# Designing a minibinder against oxidized purine nucleoside triphosphate hydrolase

The target is oxidized purine nucleoside triphosphate hydrolase from the Parcubacteria group.

Target sequence: MTIATLGIITREYGHNREQVLLGLKRGNPKIGKGKLNGPGGKKKEIDRTILDCLWREVDEEVGIQLDLSMVRKCAVVTFWADGVPFQEVHVYRATRWEGEPHETESMTPYWYDSAELPLERMHTSDRMWFPQLVKGEKFCTNVYYREPGEGFIGIGPLFPFTDHD

Starting binder: NEEEEDERFRETAAFLMKELRENSLNDESMAKAAYLLSAAFQFAAAGKMKEAEELLKQVEEIIEERKRQ

Computed backbone of the complex, before any changes:
């Protein structure tokens, strides 16, 4: 089972408007190449905690240093392949940081209006749950594939969020 | 064929997911339907399509029973 993080990094924009930070990650996935996502990635042995993983991945990918005291967990998304779970993504909302988001060797970030998400440019599975998280909902859910990242089957029900990591 | 089975499963599951959302309450029957639907996805991901479809039928029955109330 792989543990990973995803940051939903938001800022206020104008009067009562919100933007979320999305970008193209450098890499060559078999499916969904060129799709937008938030910063994040797999937990490594050097990460003491899942929050340390989030901080490191955001720093590496978009060049900002999150204020972890202002980070709030909002979802756990479990990925399944061949009937077994293979990855658990811990999703966090973040609203405070040092630095300015910029292009790195890992990611090219840009700000998108939270009310007008570019869903057609995101992975099919993310289109089904990402808007709910941006709206501030909290939940646990499951994404099902036949093989890791291939043969998308569907997204299960959204269950009430329980923070038991 | 496998592609047709997968499409049929996705269509039925999407319909039942919509029904579950529209009737979602914190009652035991709807909670059971959600867990059975999750089990159906797990079987489908394992390629066990007959078992997955049988679970979808159980989900549908629970939702229809609830709607008659």
């Amino acid at each position: 089972m792989t543990i990973a993080t995803l940051g939903i990094i938001t800022r206020e924009y104008g009067h009562n408007r919100e933007q979320v930070l999305l970008g193209l990650k450098r890499g060559n996935p078999k499916i969904g190449k060129g799709k937008l996502n938030g910063p994040g990635g797999k937990k490594k042995e050097i990460d003491r905690t899942i929050l340390d993983c989030l901080w490191r991945e955001v720093d590496e990918e978009v060049g900002i240093q999150l204020d972890l005291s202002m980070v709030r967990k909002c979802a756990v998304v479990t990925f399944w392949a061949d009937g077994v779970p293979f990855q658990e993504v811990h999703v966090y909302r973040a609203t405070r940081w040092e630095g300015e988001p910029h292009e790195t060797e890992s990611m090219t970030p840009y700000w998108y209006d939270s009310a007008e998400l570019p869903l057609e440019r995101m992975h099919t599975s993310d289109r089904m749950w990402f808007p709910q998280l941006v709206k501030g909902e909290k939940f646990c859910t499951n994404v099902y594939y036949r093989e890791p990242g291939e043969g998308f089957i569907g997204i299960g029900p959204l269950f009430p969020f329980t923070d038991h990591d | 064929n496998e592609e047709e089975e997968d499409e049929r499963f996705r269509e039925t599951a999407a319909f039942l997911m919509k029904e579950l959302r529209e009737n979602s309450l914190n009652d035991e029957s709807m909670a059971k339907a959600a867990y059975l639907l999750s089990a159906a996805f797990q079987f489908a991901a394992a390629g066990k399509m007959k078992e997955a479809e049988e679970l979808l039928k159980q989900v549908e029955e629970i939702i229809e029973e609830r709607k008659r109330q």

Every structure and binding outcome here is predicted by computation rather than measured.

## Candidate 1: L37Q

L37Q is predicted to be severely damaging. In the parent, the best design so far, L37 on binder helix 2 rests against target P157. With glutamine, the model cannot place the binder reliably. A polar amide is probably a poor neighbor for the nonpolar proline ring, and the binder's own packing may suffer too. L37 stays.

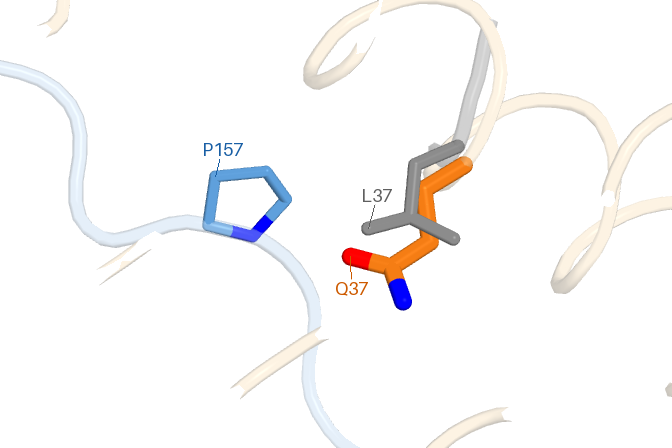
L37Q beside target P157, with the old side chain in gray, the new one in orange and target residues in blue. Dashes in these pictures mark polar contacts in a single prediction; only those that persist from model to model count as bonds in the text.

## Candidate 2: Y35K

With Y35K, predicted binding is reduced. Binder Y35, on helix 2, leans on F159 in a target loop, whereas lysine finds no lasting partner. A flexible, charged chain seems unable to replace the broad face of an aromatic ring, so the parent keeps tyrosine.

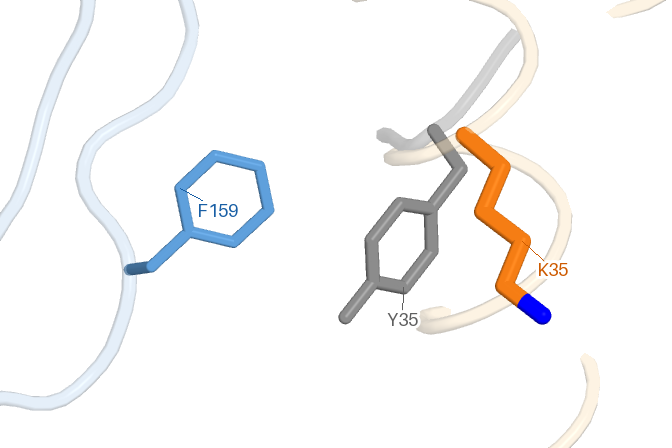
Y35K with target F159.

## Candidate 3: F41Y

F41Y is far less likely to bind, by the model. F41, on binder helix 2, lies against target Y144, I153, G154, I155 and G156. Glycines have no side chain, which lets a ring approach the backbone closely. Tyrosine adds only a hydroxyl, yet no dependable binding arrangement emerges. The site may lack room or a polar partner for that group, and F41 is retained.

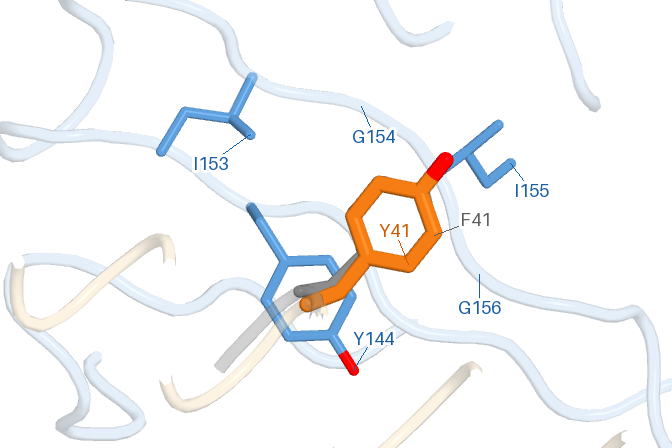
F41Y with target Y144 and the I153–G156 stretch.

## Candidate 4: A45L

A45L is predicted to destabilize the complex badly. Binder A45, on helix 2, touches target Y144 while its backbone hydrogen-bonds to the backbone of D82. With leucine, the binder's position becomes uncertain. Backbones must come close to make such a bond, so a bulky side chain probably gets in the way. The substitution is dropped.

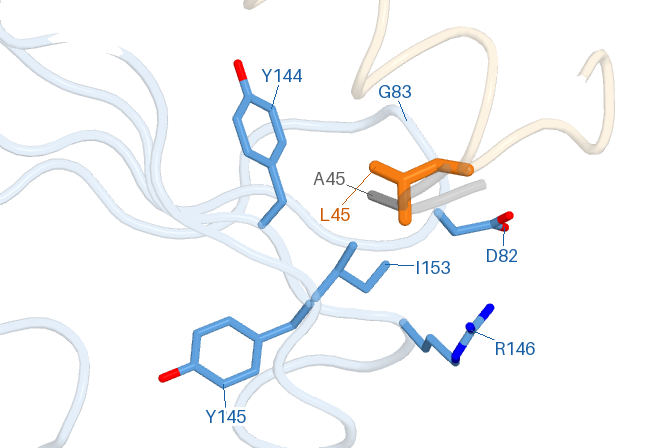
A45L among target D82, G83, Y144, Y145, R146 and I153.

## Candidate 5: F41W

The F41W candidate is predicted to bind much more weakly. Phenylalanine's fit against target Y144 and I153–G156 gives way to a complex the model cannot resolve. Tryptophan is aromatic too, but its larger, fused ring system presumably does not match this surface. The parent is unchanged.

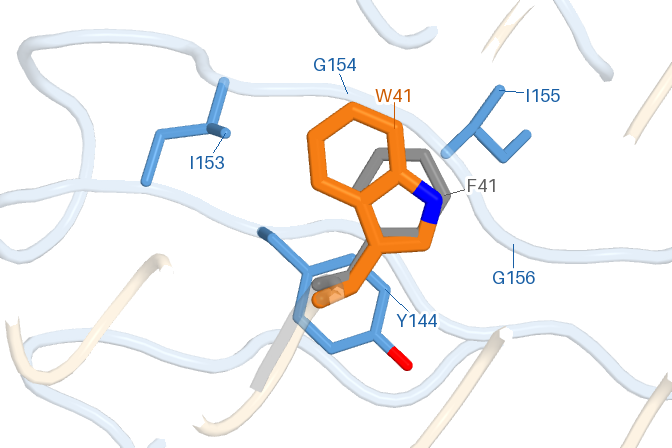
F41W with target Y144, I153, G154, I155 and G156.

## Candidate 6: A34F

Predicted binding falls with A34F. At this helix 2 position, alanine and phenylalanine both touch target P157 and F159. Elsewhere, binder R10 picks up a contact with target G154, but the backbone hydrogen bond between binder A45 and target D82 disappears. The extra bulk may shift the helix enough to loosen a contact several turns away. A34 remains.

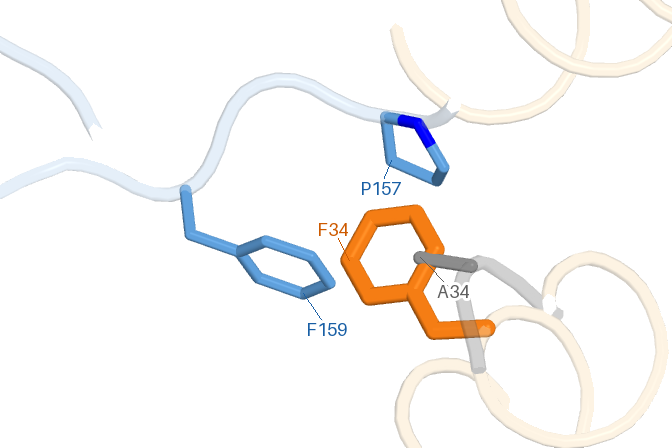
A34F next to target P157 and F159.

## Candidate 7: F41H

F41H sharply reduces predicted binding. The model offers no trustworthy complex once histidine replaces the ring that lay against target Y144 and I153–G156. Histidine is flat, but smaller and more polar. Together with tyrosine and tryptophan, it suggests that this site needs both the shape and the nonpolar character of phenylalanine, which stays.

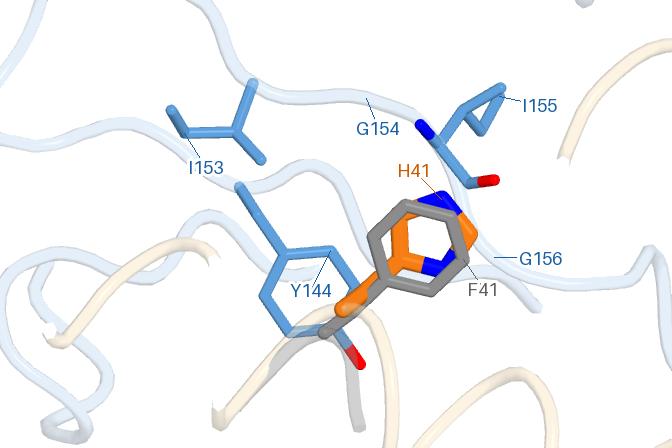
F41H with target Y144 and residues I153 through G156.

## Candidate 8: S38G

S38G is predicted to be highly damaging. Binder S38, on helix 2, only grazes target Y144, P157 and F159, yet glycine leaves the binder without a well-defined placement. Such light contacts do not explain so large an effect. Glycine's flexibility may weaken the helix in the middle of its binding face. It is not carried forward.

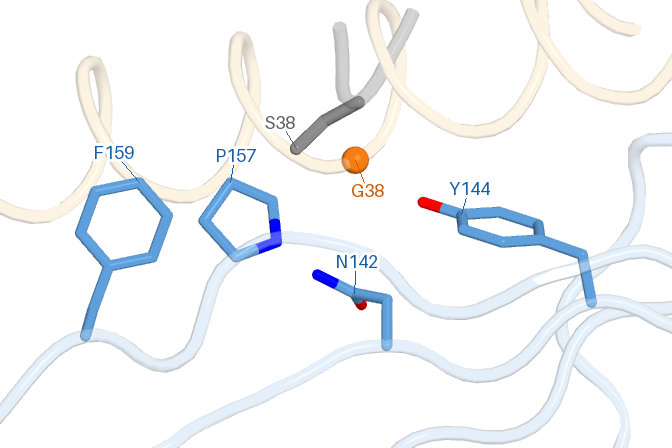
S38G near target N142, Y144, P157 and F159.

## Candidate 9: S38D

S38D is predicted to stabilize the complex. Where serine only brushed the surface, aspartate hydrogen-bonds to target N142 and Y144 and sits firmly against Y144, P157 and F159. Its carboxylate extends farther than the serine hydroxyl and is a good acceptor for an asparagine amide or a tyrosine hydroxyl. That reach probably turns a loose spot into an anchor. This candidate becomes the parent.

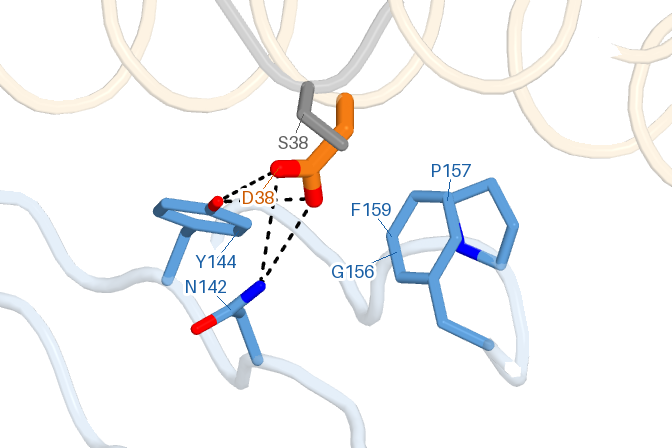
S38D with target N142, Y144, G156, P157 and F159.

## Candidate 10: A45S

Adding A45S improves predicted binding. In the D38 parent, binder A45 contacts target Y144 but no longer holds its backbone bond to D82. Serine keeps the Y144 contact, restores that bond, and makes further hydrogen bonds to the backbone of target D82, G83 and Y145.

The contrast with leucine suggests a tight space lined with polar backbone groups, where serine is small enough to fit and has a hydroxyl to offer. The new parent carries both S38D and A45S.

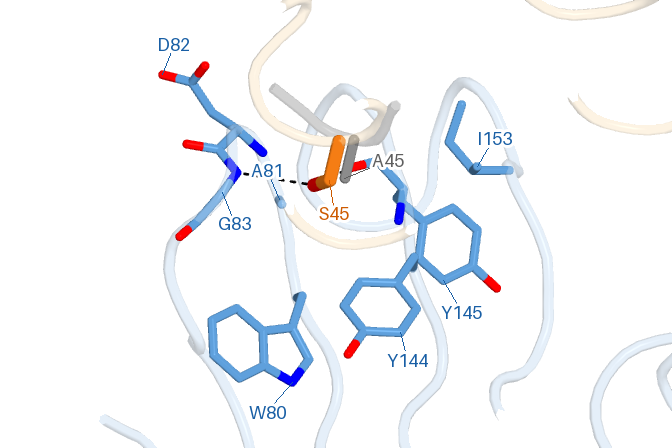
A45S surrounded by target W80, A81, D82, G83, Y144, Y145 and I153.

## Candidate 11: R10F

The R10F candidate is less likely to bind, by the model. R10, on binder helix 1, hydrogen-bonds to the backbone of target F152 and lies along I153. Phenylalanine preserves the I153 contact, but its ring cannot make that hydrogen bond.

Around target R146, the salt bridge from binder D6 and the backbone hydrogen bond from A44 also vanish, while binder S45 gains a backbone bond. Losing the F152 link may let the binder settle differently. R10 is kept.

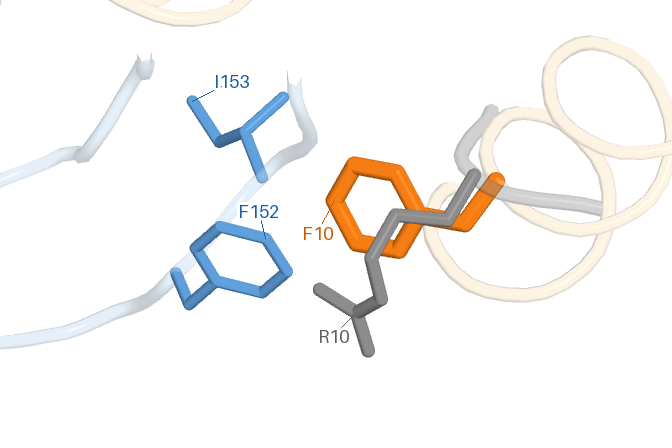
R10F beside target F152 and I153.

## Candidate 12: R10K

R10K is predicted to be tolerated, with no real gain or loss. Like arginine, lysine hydrogen-bonds to the target F152 backbone and contacts I153. Position 10 therefore seems to need a long chain ending in a hydrogen-bond donor, which either residue supplies. The parent continues with arginine.

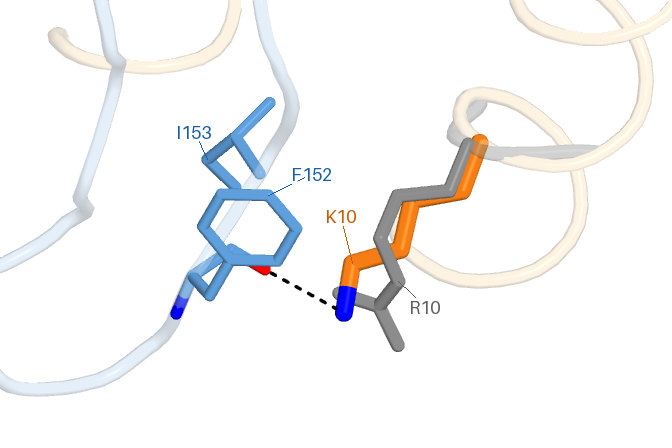
R10K with target F152 and I153.

## Candidate 13: E2K

With E2K, predicted binding is essentially unchanged. E2, at the start of binder helix 1, touches target R146 and forms a salt bridge with it, while lysine makes no persistent contact. Reversing the charge at no apparent cost suggests that this bridge contributes little, perhaps because it is exposed to water and binder D6 also pairs with R146. E2 stays.

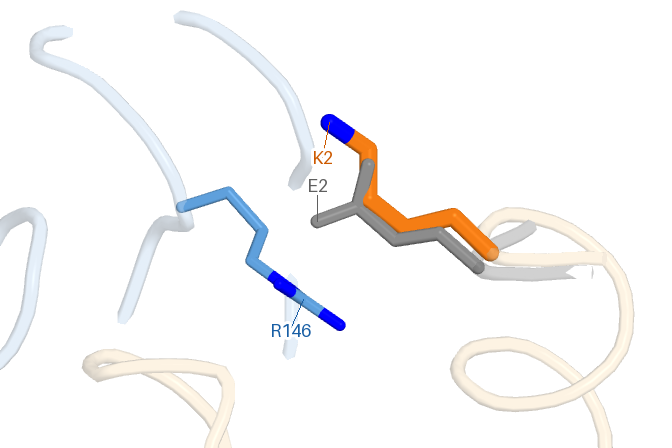
E2K near target R146.

## Candidate 14: F41S

F41S is predicted to weaken binding drastically. Serine removes the ring that covered target Y144 and I153–G156, and the model finds no convincing way to seat the binder. The small, polar side chain probably leaves that surface unfilled. Even D38 and S45 do not compensate, so phenylalanine remains.

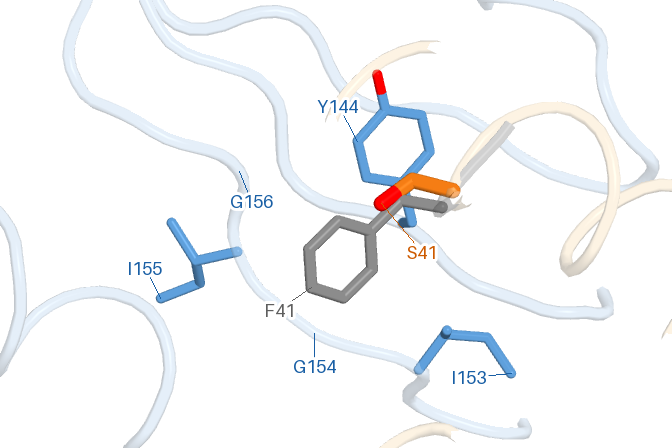
F41S laid onto the parent's pose, with target Y144, I153, G154, I155 and G156.

## Candidate 15: E2D

Predicted binding stays about the same with E2D. Aspartate keeps the negative charge, but the shorter side chain does not maintain glutamate's salt bridge to target R146, or any other stable contact. As with lysine, the bridge appears dispensable. The parent keeps E2.

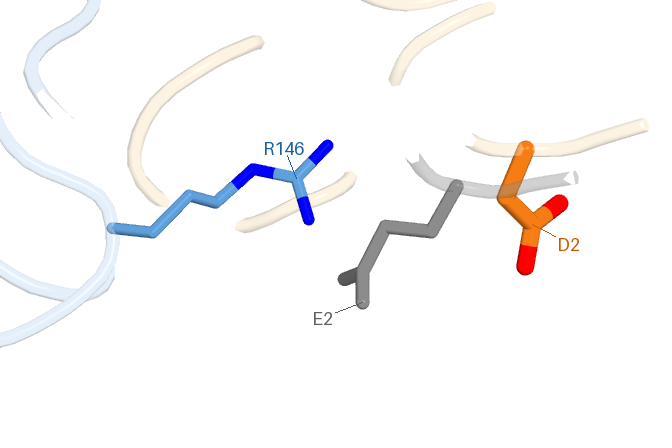
E2D near target R146.

## Candidate 16: A44W

A44W is predicted to destabilize the complex. Binder A44, on helix 2, uses its backbone to hydrogen-bond with target R146. Tryptophan loses that bond and touches target I153 instead. The large ring may hold the helix away from R146, and the new nonpolar contact does not seem to repay the loss. Alanine is retained.

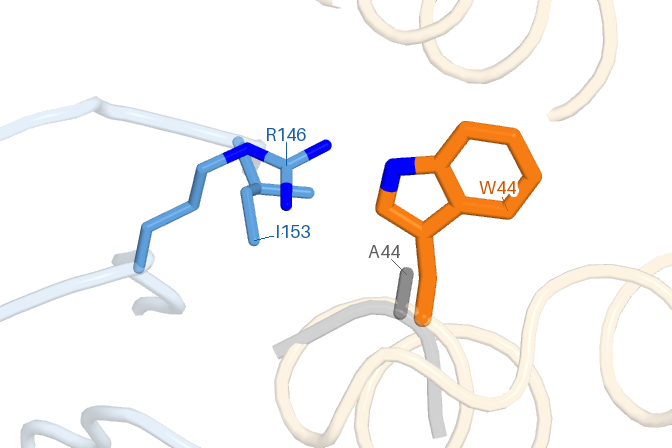
A44W with target R146 and I153.

## Candidate 17: L37F

The L37F candidate is predicted to bind more weakly. In the current parent, binder L37 no longer touches the target consistently, whereas phenylalanine reaches P157. The added contact does not explain the decline. Since glutamine also fared poorly, leucine's size and nonpolar character may matter for supporting the binder's own helices. L37 stays.

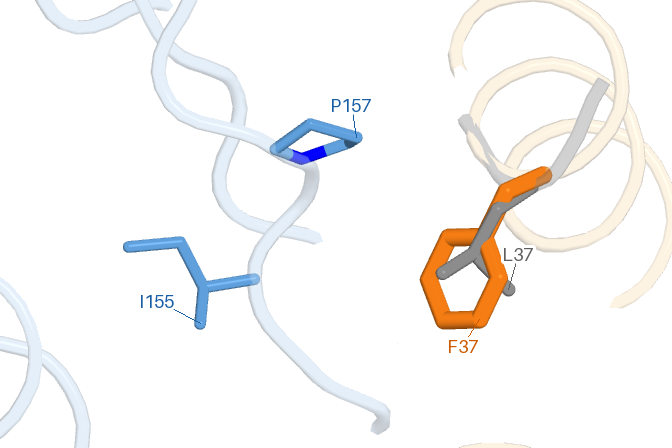
L37F next to target I155 and P157.

## The final design

The best design overall combines S38D and A45S. It is predicted to bind far better than the starting binder, and its interface is modelled with confidence.

Final binder: NEEEEDERFRETAAFLMKELRENSLNDESMAKAAYLLDAAFQFASAGKMKEAEELLKQVEEIIEERKRQ

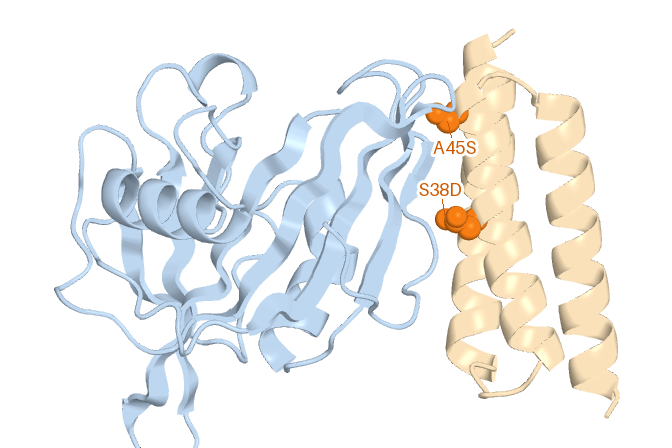
The final complex, with the target in pale blue, the binder in pale orange and the substituted side chains, D38 and S45, as orange spheres.

## What this target wants from a binder

The predictions favor an interface centered on binder helix 2, with phenylalanine at position 41 against target Y144 and I153–G156. Larger, smaller and more polar replacements all fare much worse. On either side, they favor compact hydrogen-bonding residues: aspartate at 38 for target N142 and Y144, and serine at 45 for the backbone of D82, G83 and Y145.

Around that core, the model prefers alanine at 34 and 44, tyrosine at 35 against target F159, and leucine at 37. On helix 1, position 10 suits arginine or lysine, which reach the target F152 backbone, while position 2 is forgiving. Binder D6, F9, M17 and Q42 also contact the target, but their importance is untested.

The predictions argue against bulky side chains at 34, 44 and 45, glycine at 38, lysine at 35, glutamine or phenylalanine at 37, and phenylalanine at 10. Here they reward a close fit and well-placed hydrogen bonds over added nonpolar bulk.